# Mutating a minibinder against a DUF3168 protein

The target was a DUF3168 domain-containing protein from Pseudomonas.

Target sequence: MIETHIAARLGALAGGHVYPEIAPPDAPVPRITWLGVGVATGWVLSGWDGSQDATLQVDAWAGNKLLALELANAVFEVMTRPGPGFTVGQAQRLPDDYESDTRLFRVSWEFMLQP

Starting binder sequence: LLKLLKKLHKIAQIIHANAKKENRDAYGKVRRAIRKSKKSEKEKKKLLQKAWNEYARINNALDAAFKPILAAYLRIKAILESQ

Backbone model:
């Protein structure tokens, strides 16, 4: 399943603090979250069989902007490297954000996944 | 027959994705309500963890329920493609 391959690609980053979709409220920082975002249908990545392109959002969260940027750069490197389960056809940055209620900076990538 | 199998699997994926989205949205509503409440920060922290645990339980159950559907699809697909 593609979720296993995504988790494996990201798994060494952020001290292993990598979570699908929504991190628990006590999750350490810096951390990574990832979410499948469907271009045409809004589907999650569950059940993807590789017959169509899938879009993945990966968010790097940290208590300061530089750490979030550094983590996002590491995300780009591991995701764009050849590996099992998928390849990345395109990658683009989404707008940076700051979540005031948690005081966390977010730096995000959008990846177009290919089989 | 392979075309029909792919259509049936797409319907299953849509149902699964919608259930997952509903669970995320439900957690989001509960989280916002807790954060807006007048309870102490200690009580809010406890309630946020409890709400996340329920979200995670349902999310894991949805994924576990979908696994055999995916496995059956892949098996039947492989059989049909070998013909």
């Amino acid at each position: 399943m593609i979720e296993t391959h995504i988790a494996a690609r990201l798994g060494a980053l952020a001290g292993g603090h990598v979570y699908p979709e929504i991190a628990p409220p006590d999750a350490p920082v810096p951390r990574i979250t990832w979410l499948g975002v469907g271009v045409a249908t809004g589907w999650v990545l569950s059940g993807w069989d590789g017959s169509q392109d899938a879009t993945l959002q990966v968010d790097a969260w940290a208590g300061n902007k530089l750490l979030a940027l550094e983590l996002a750069n590491a995300v780009f490197e591991v995701m764009t490297r050849p590996g099992p389960g998928f390849t990345v056809g395109q990658a683009q940055r989404l707008p940076d954000d700051y979540e005031s209620d948690t005081r966390l900076f977010r730096v995000s990538w959008e990846f177009m996944l290919q089989p | 027959l392979l075309k029909l199998l792919k259509k049936l699997h797409k319907i299953a994926q849509i149902i699964h994705a919608n259930a997952k989205k509903e669970n995320r949205d439900a957690y989001g509503k509960v989280r916002r309500a807790i954060r807006k409440s007048k309870k102490s920060e200690k009580e809010k922290k406890k309630l946020l963890q409890k709400a996340w645990n329920e979200y995670a339980r349902i999310n894991n159950a949805l994924d576990a329920a979908f696994k055999p559907i995916l496995a059956a699809y892949l098996r039947i697909k492989a059989i049909l493609e070998s013909q």

Every structure and binding outcome described here was computed rather than measured.

## Round 1: L48D/N59K

Swapping in L48D/N59K was predicted to make the binder stronger, and the variant became the working design. Both positions lie on the binder's second helix. Asp48 lay against target Pro25, as leucine had. Asn59 had only grazed target Glu21, whereas Lys59 rested against both Pro20 and Glu21. A longer, positive side chain plausibly suited that acidic spot, although this round alone could not separate the two mutations.

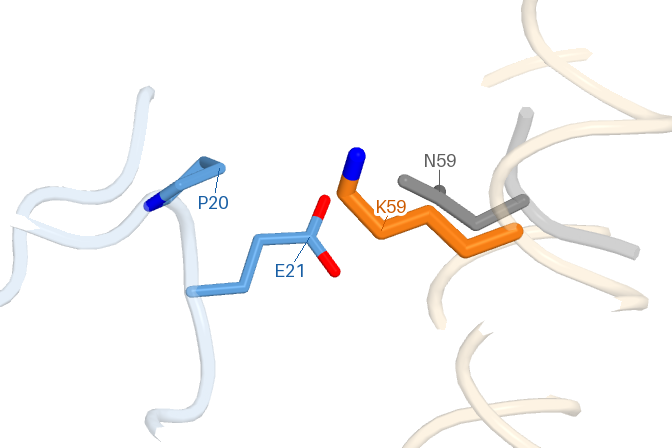
N59K beside target Pro20 and Glu21, with the old side chain gray, the new one orange and target residues blue. Each close-up shows one of several predicted models, with close polar atoms joined by dashes; the text follows the consensus of the predictions, so the two can differ.

## Round 2: K10F

For binding to the target, K10F was computed to be unfavorable, and it was dropped. Lys10, on the binder's first helix, had rested against target Trp43, while phenylalanine only brushed Trp43 and Gln52. The rigid ring apparently followed this surface less well than a flexible chain.

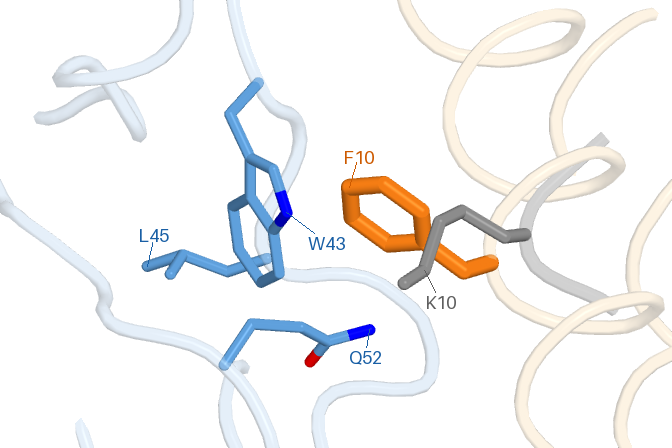
K10F with target Trp43, Leu45 and Gln52.

## Round 3: K20L/Y55V

In predicted binding, the K20L/Y55V variant was severely impaired, and the working design stood. Binder Lys20 had formed a salt bridge from the first helix to target Glu21. Binder Tyr55, on the second helix, had hydrogen-bonded to the same glutamate and leaned on target Ile22. The variant could not be placed reliably on the target, perhaps because neither new side chain could bond to a carboxylate.

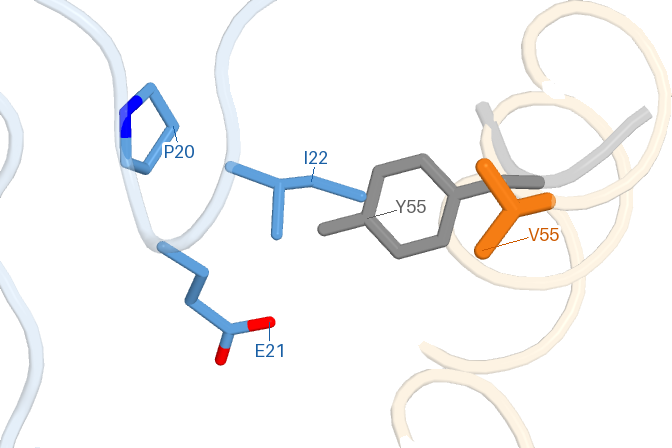
Y55V with target Pro20, Glu21 and Ile22.

## Round 4: I14F

Introducing I14F left a much weaker binder in the prediction, so Ile14 was retained. Neither side chain at this first-helix position made steady contact with the target, and the contacts therefore did not explain the loss. A bulky ring may have disturbed the surrounding packing.

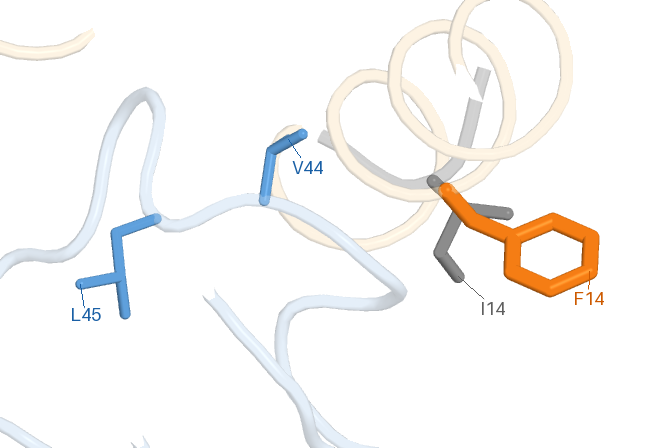
I14F with target Val44 and Leu45.

## Round 5: K10T/K77E

The modelled effect of K10T/K77E was strongly unfavorable, and neither mutation was kept. Binder Lys10 had lain against target Trp43, and Lys77, late in the second helix, had lightly touched target Asp49. No dependable complex emerged for the variant. Glutamate may have repelled the aspartate, and threonine may have been too short to replace lysine, but their shares were unresolved.

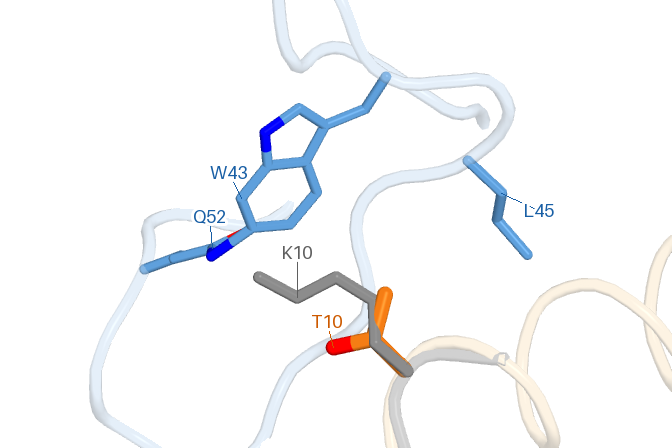
K10T, overlaid on the earlier design's pose, with target Trp43, Leu45 and Gln52.

## Round 6: R24L/Y73H

Binding of the R24L/Y73H variant was predicted to be greatly impaired, and it was set aside. On the binder's first helix, Arg24 had formed a salt bridge with target Glu21 and contacted Ile22. On its second, Tyr73 had hydrogen-bonded to target Asp49. The variant's position on the target was uncertain. Leucine removed a charge and histidine shortened the reach, so either or both could have cost a polar anchor.

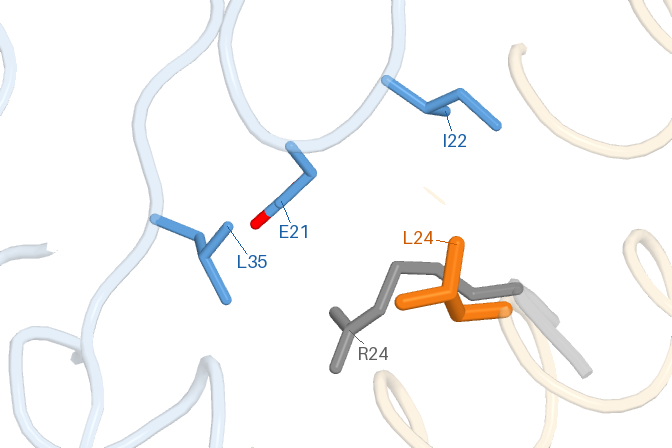
R24L with target Glu21, Ile22 and Leu35.

## Round 7: Y55R

Substituting Y55R was expected to leave a far weaker binder, and Tyr55 stayed. Tyrosine had combined a hydrogen bond to target Glu21 with packing against Ile22, whereas arginine gave no trustworthy bound arrangement. This single mutation suggested that a complementary charge could not replace the ring and its precisely held hydroxyl.

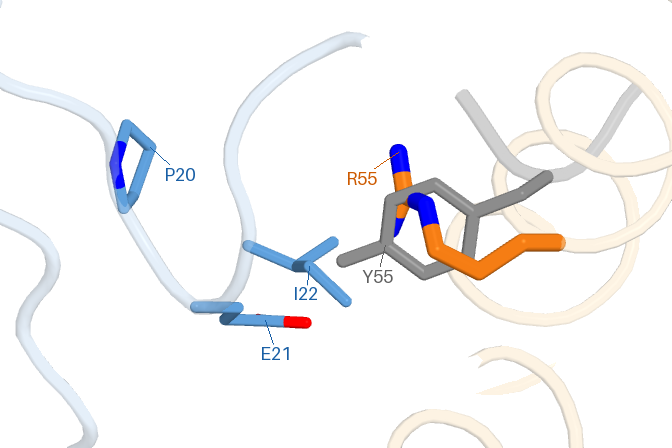
Y55R with target Pro20, Glu21 and Ile22.

## Round 8: Q13F

Q13F was highly unfavorable for computed binding and was discarded. Gln13, on the binder's first helix, had made only glancing contact with target Gly47 and Trp48, yet the phenylalanine variant found no convincing placement. Such light contacts did not account for so large an effect. The site may have lacked room for a ring or needed a polar group.

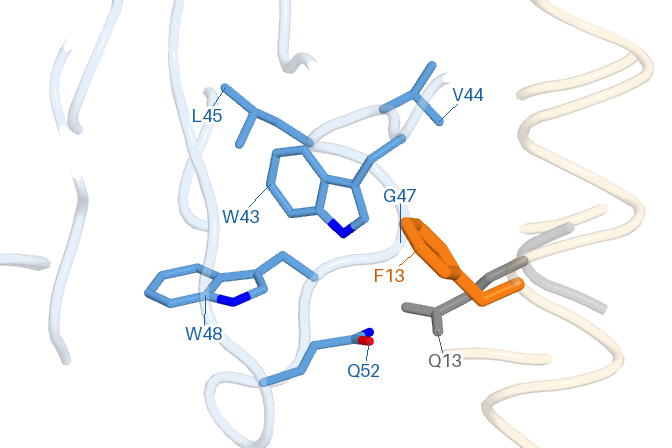
Q13F with target Trp43, Val44, Leu45, Gly47, Trp48 and Gln52.

## Round 9: N18F/K77N

As modelled, the N18F/K77N variant was badly impaired in binding, and it was not carried forward. Asn18, on the binder's first helix, had no lasting target contact, and binder Lys77 had only skimmed target Asp49. With no reliable complex for the variant, the cause remained unclear. Losing the positive charge near Asp49 was a possibility shared with round 5, but a second mutation confounded each test.

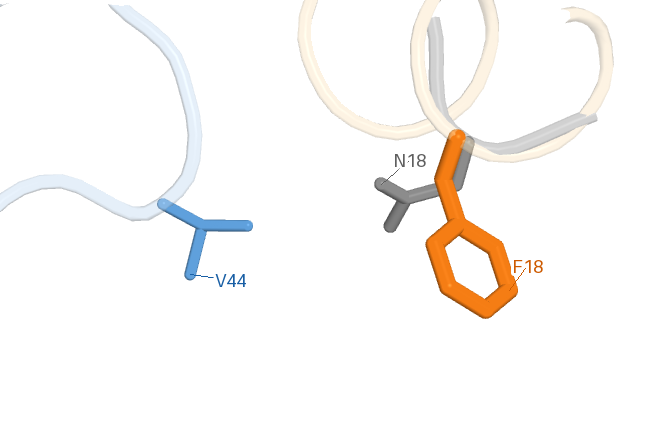
N18F, overlaid on the earlier design's pose, with target Val44.

## Round 10: I14M/R35K

Swapping in I14M/R35K left a binder of about equal predicted strength, so the working design did not change. Binder Met14 brushed target Trp43, where isoleucine had no steady partner. Farther along the first helix, Lys35 kept Arg35's contact with target Asp101 but lost the salt bridge. That bridge seemed dispensable, unless the two mutations offset each other.

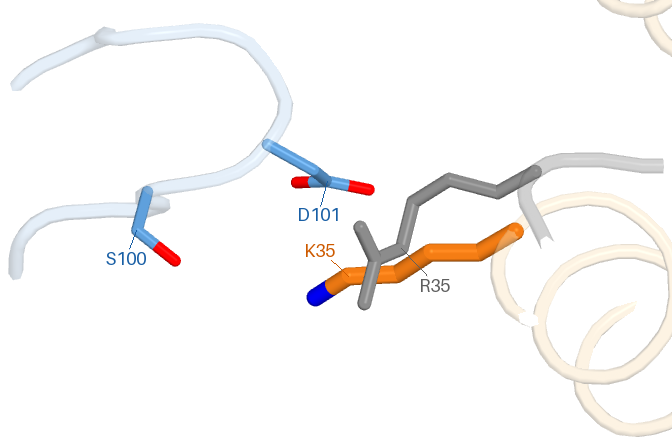
R35K with target Ser100 and Asp101.

## Round 11: D48L

The predicted effect of D48L on binding was favorable, and it entered the working design. Both side chains lay against target Pro25, but nonpolar leucine probably suited the proline ring better than a carboxylate did. Elsewhere, binder Arg31 gained a salt bridge with target Glu99. Because this mutation restored the starting leucine and left only N59K, it also identified Lys59 as the source of the gain in round 1.

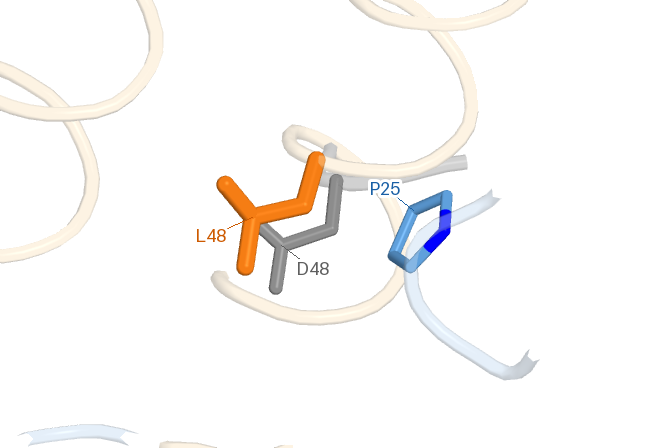
D48L with target Pro25.

## Round 12: Y55K

In computed binding, the Y55K variant was heavily impaired, and it was rejected. Binder Tyr55 had still been bonding to target Glu21 and resting on Ile22, and with lysine the complex could not be modelled with confidence. As with arginine, a flexible positive chain appeared to be a poor substitute for a ring that served both target residues.

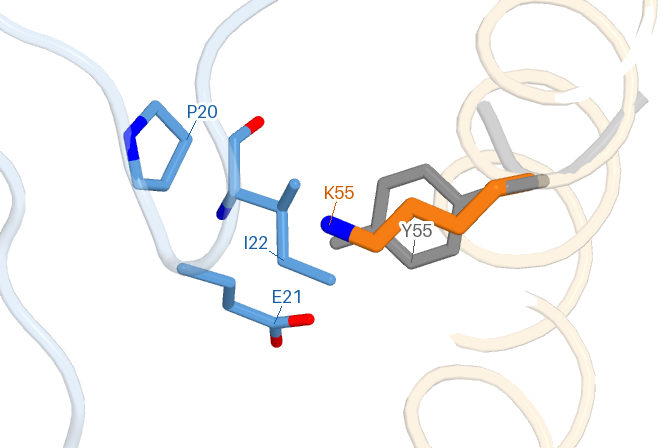
Y55K, overlaid on the earlier design's pose, with target Pro20, Glu21 and Ile22.

## Round 13: G28K

Introducing G28K was predicted to give a stronger binder, and it joined N59K in the working design. Gly28, on the first helix, had made no steady target contact, whereas lysine reached target Ile22. Its methylene groups probably helped cover that nonpolar side chain, and replacing glycine may also have steadied the helix.

Contacts shifted elsewhere too. Binder Lys10 and Ile14 settled against target Gly42, binder Arg31 took over from Arg35 the salt bridge to target Asp101, and binder Gln49 eased away from target Pro25. The benefit may thus have extended beyond the mutated site.

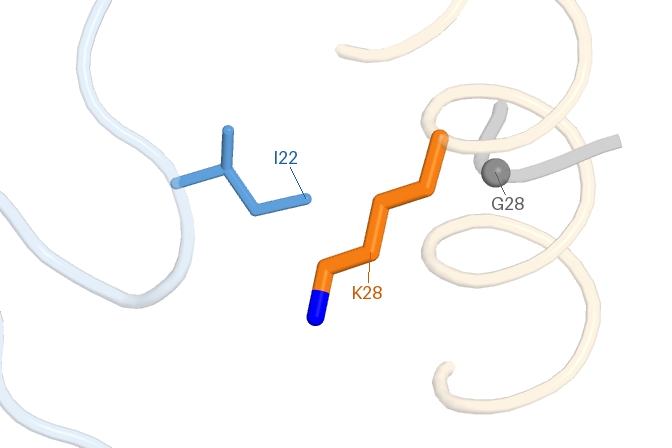
G28K with target Ile22.

## Round 14: K10L

K10L had essentially no effect on modelled binding and was not adopted. Binder Lys10 had by now been hydrogen-bonding to the backbone of target Thr41 and lying against Gly42, while leucine merely grazed target Trp43. The lysine's contacts therefore seemed to add little. The penalty in round 2 may have reflected phenylalanine's shape more than the lost charge, although the working design had since changed.

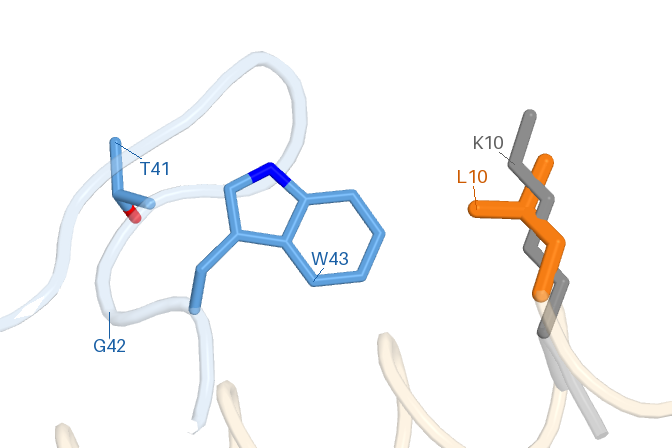
K10L with target Thr41, Gly42 and Trp43.

## Round 15: R24V/F66L

Predicted binding of the R24V/F66L variant was sharply impaired, and both mutations were dropped. Binder Arg24 had formed a salt bridge with target Glu21 and contacted Ile22 and Leu35. Valine touched target Ile22 and Trp43 but offered no charge. On the binder's second helix, Phe66 had covered target Ser46 and Gly47, whereas leucine scarcely reached Ser46.

Binder Ala17, Arg35 and Trp52 gained interactions with target Trp43, Asp101 and Ile22, respectively. Meanwhile, binder Lys10 and Ile14 lost target Gly42, and binder Leu48 lost target Pro25. The missing bridge, the missing ring or both could have driven the decline.

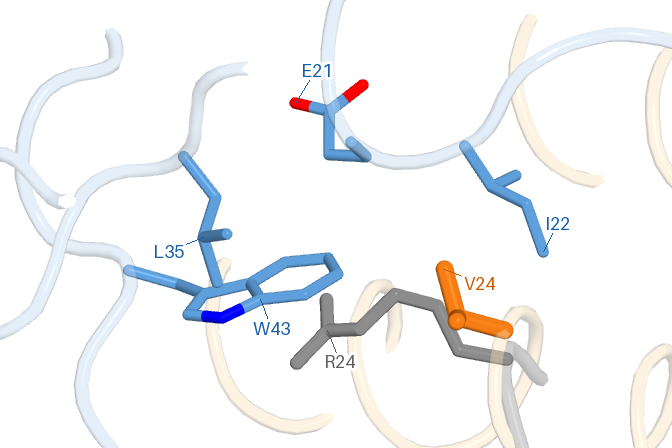
R24V with target Glu21, Ile22, Leu35 and Trp43.

## Round 16: I14T/A17W

Substituting I14T/A17W was expected to leave a roughly equally good binder, and the working design was retained. Binder Thr14 contacted target Val39, where isoleucine had met Gly42. One helical turn away, Trp17 kept alanine's contact with target Val39 and added Val44. The larger side chain brought no net benefit, though opposing effects of the two mutations could not be excluded.

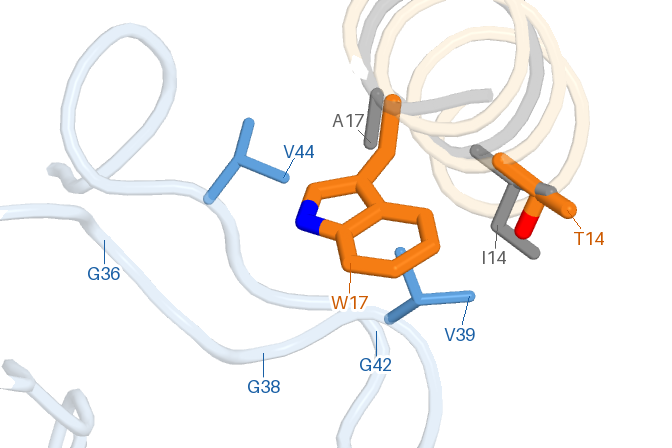
I14T/A17W with target Gly36, Gly38, Val39, Gly42 and Val44.

## Round 17: Q49M

Q49M had no appreciable effect on computed binding and was not kept. Gln49, on the binder's second helix, had lightly touched target Pro25 and Asp26. Methionine sat more closely against both, while binder Ile14 lost contact with target Gly42. The extra packing may have been worth little, or been offset by that loss.

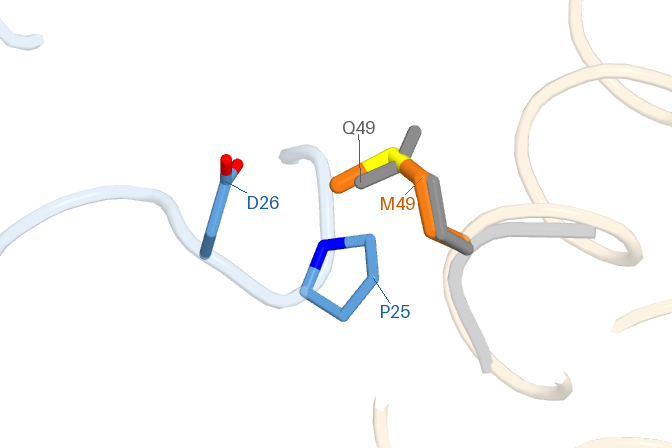
Q49M with target Pro25 and Asp26.

## The final design and what the target wants

The best design was the working design from round 13. It differed from the start by G28K/N59K and was predicted to bind far better, with a confidently modelled interface.

Final binder sequence: LLKLLKKLHKIAQIIHANAKKENRDAYKKVRRAIRKSKKSEKEKKKLLQKAWNEYARIKNALDAAFKPILAAYLRIKAILESQ

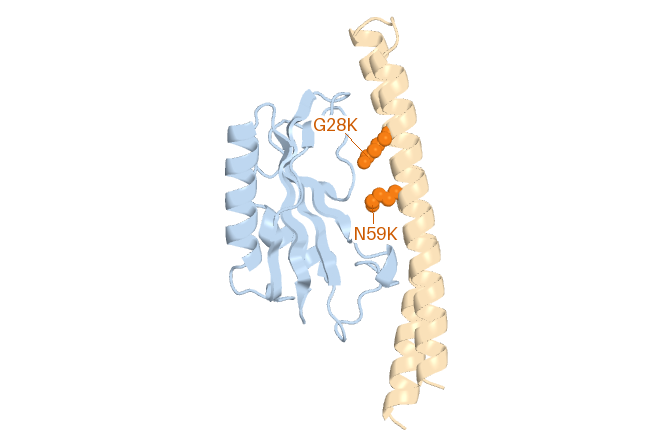
The whole final complex, with the target pale blue, the binder pale orange and the changed side chains, Lys28 and Lys59, as orange spheres.

The predictions favored a binder that surrounded the target's Pro20 to Pro25 segment. Target Glu21 took salt bridges from binder Lys20 and Arg24 and a hydrogen bond from Tyr55, with Lys59 alongside. Target Ile22 was covered by binder Arg24, Tyr27, Lys28 and Tyr55. Binder Trp52 hydrogen-bonded to this segment's backbone and joined Leu48 against target Pro25. The clearest preferences were for tyrosine at binder position 55, lysine over the shorter originals at 28 and 59, and leucine over aspartate at 48. Support for positive charges at 20 and 24 came only from paired mutations, and Tyr27 and Trp52 were never varied.

Farther out, binder Arg31 paired with target Glu99 and Asp101, and binder Tyr73 and Lys77 held target Asp49. Binder Phe66 covered target Ser46 and Gly47, while binder Gln13 hydrogen-bonded to that glycine's backbone. The models favored keeping these basic, aromatic and polar side chains, although only Gln13 was tested alone. Binder positions 10, 14, 17, 35 and 49 tolerated some change without gain.

The predictions argued against phenylalanine at binder positions 10, 13 and 14, against arginine or lysine in place of Tyr55, and, less directly, against removing the partners of target Glu21 and Asp49.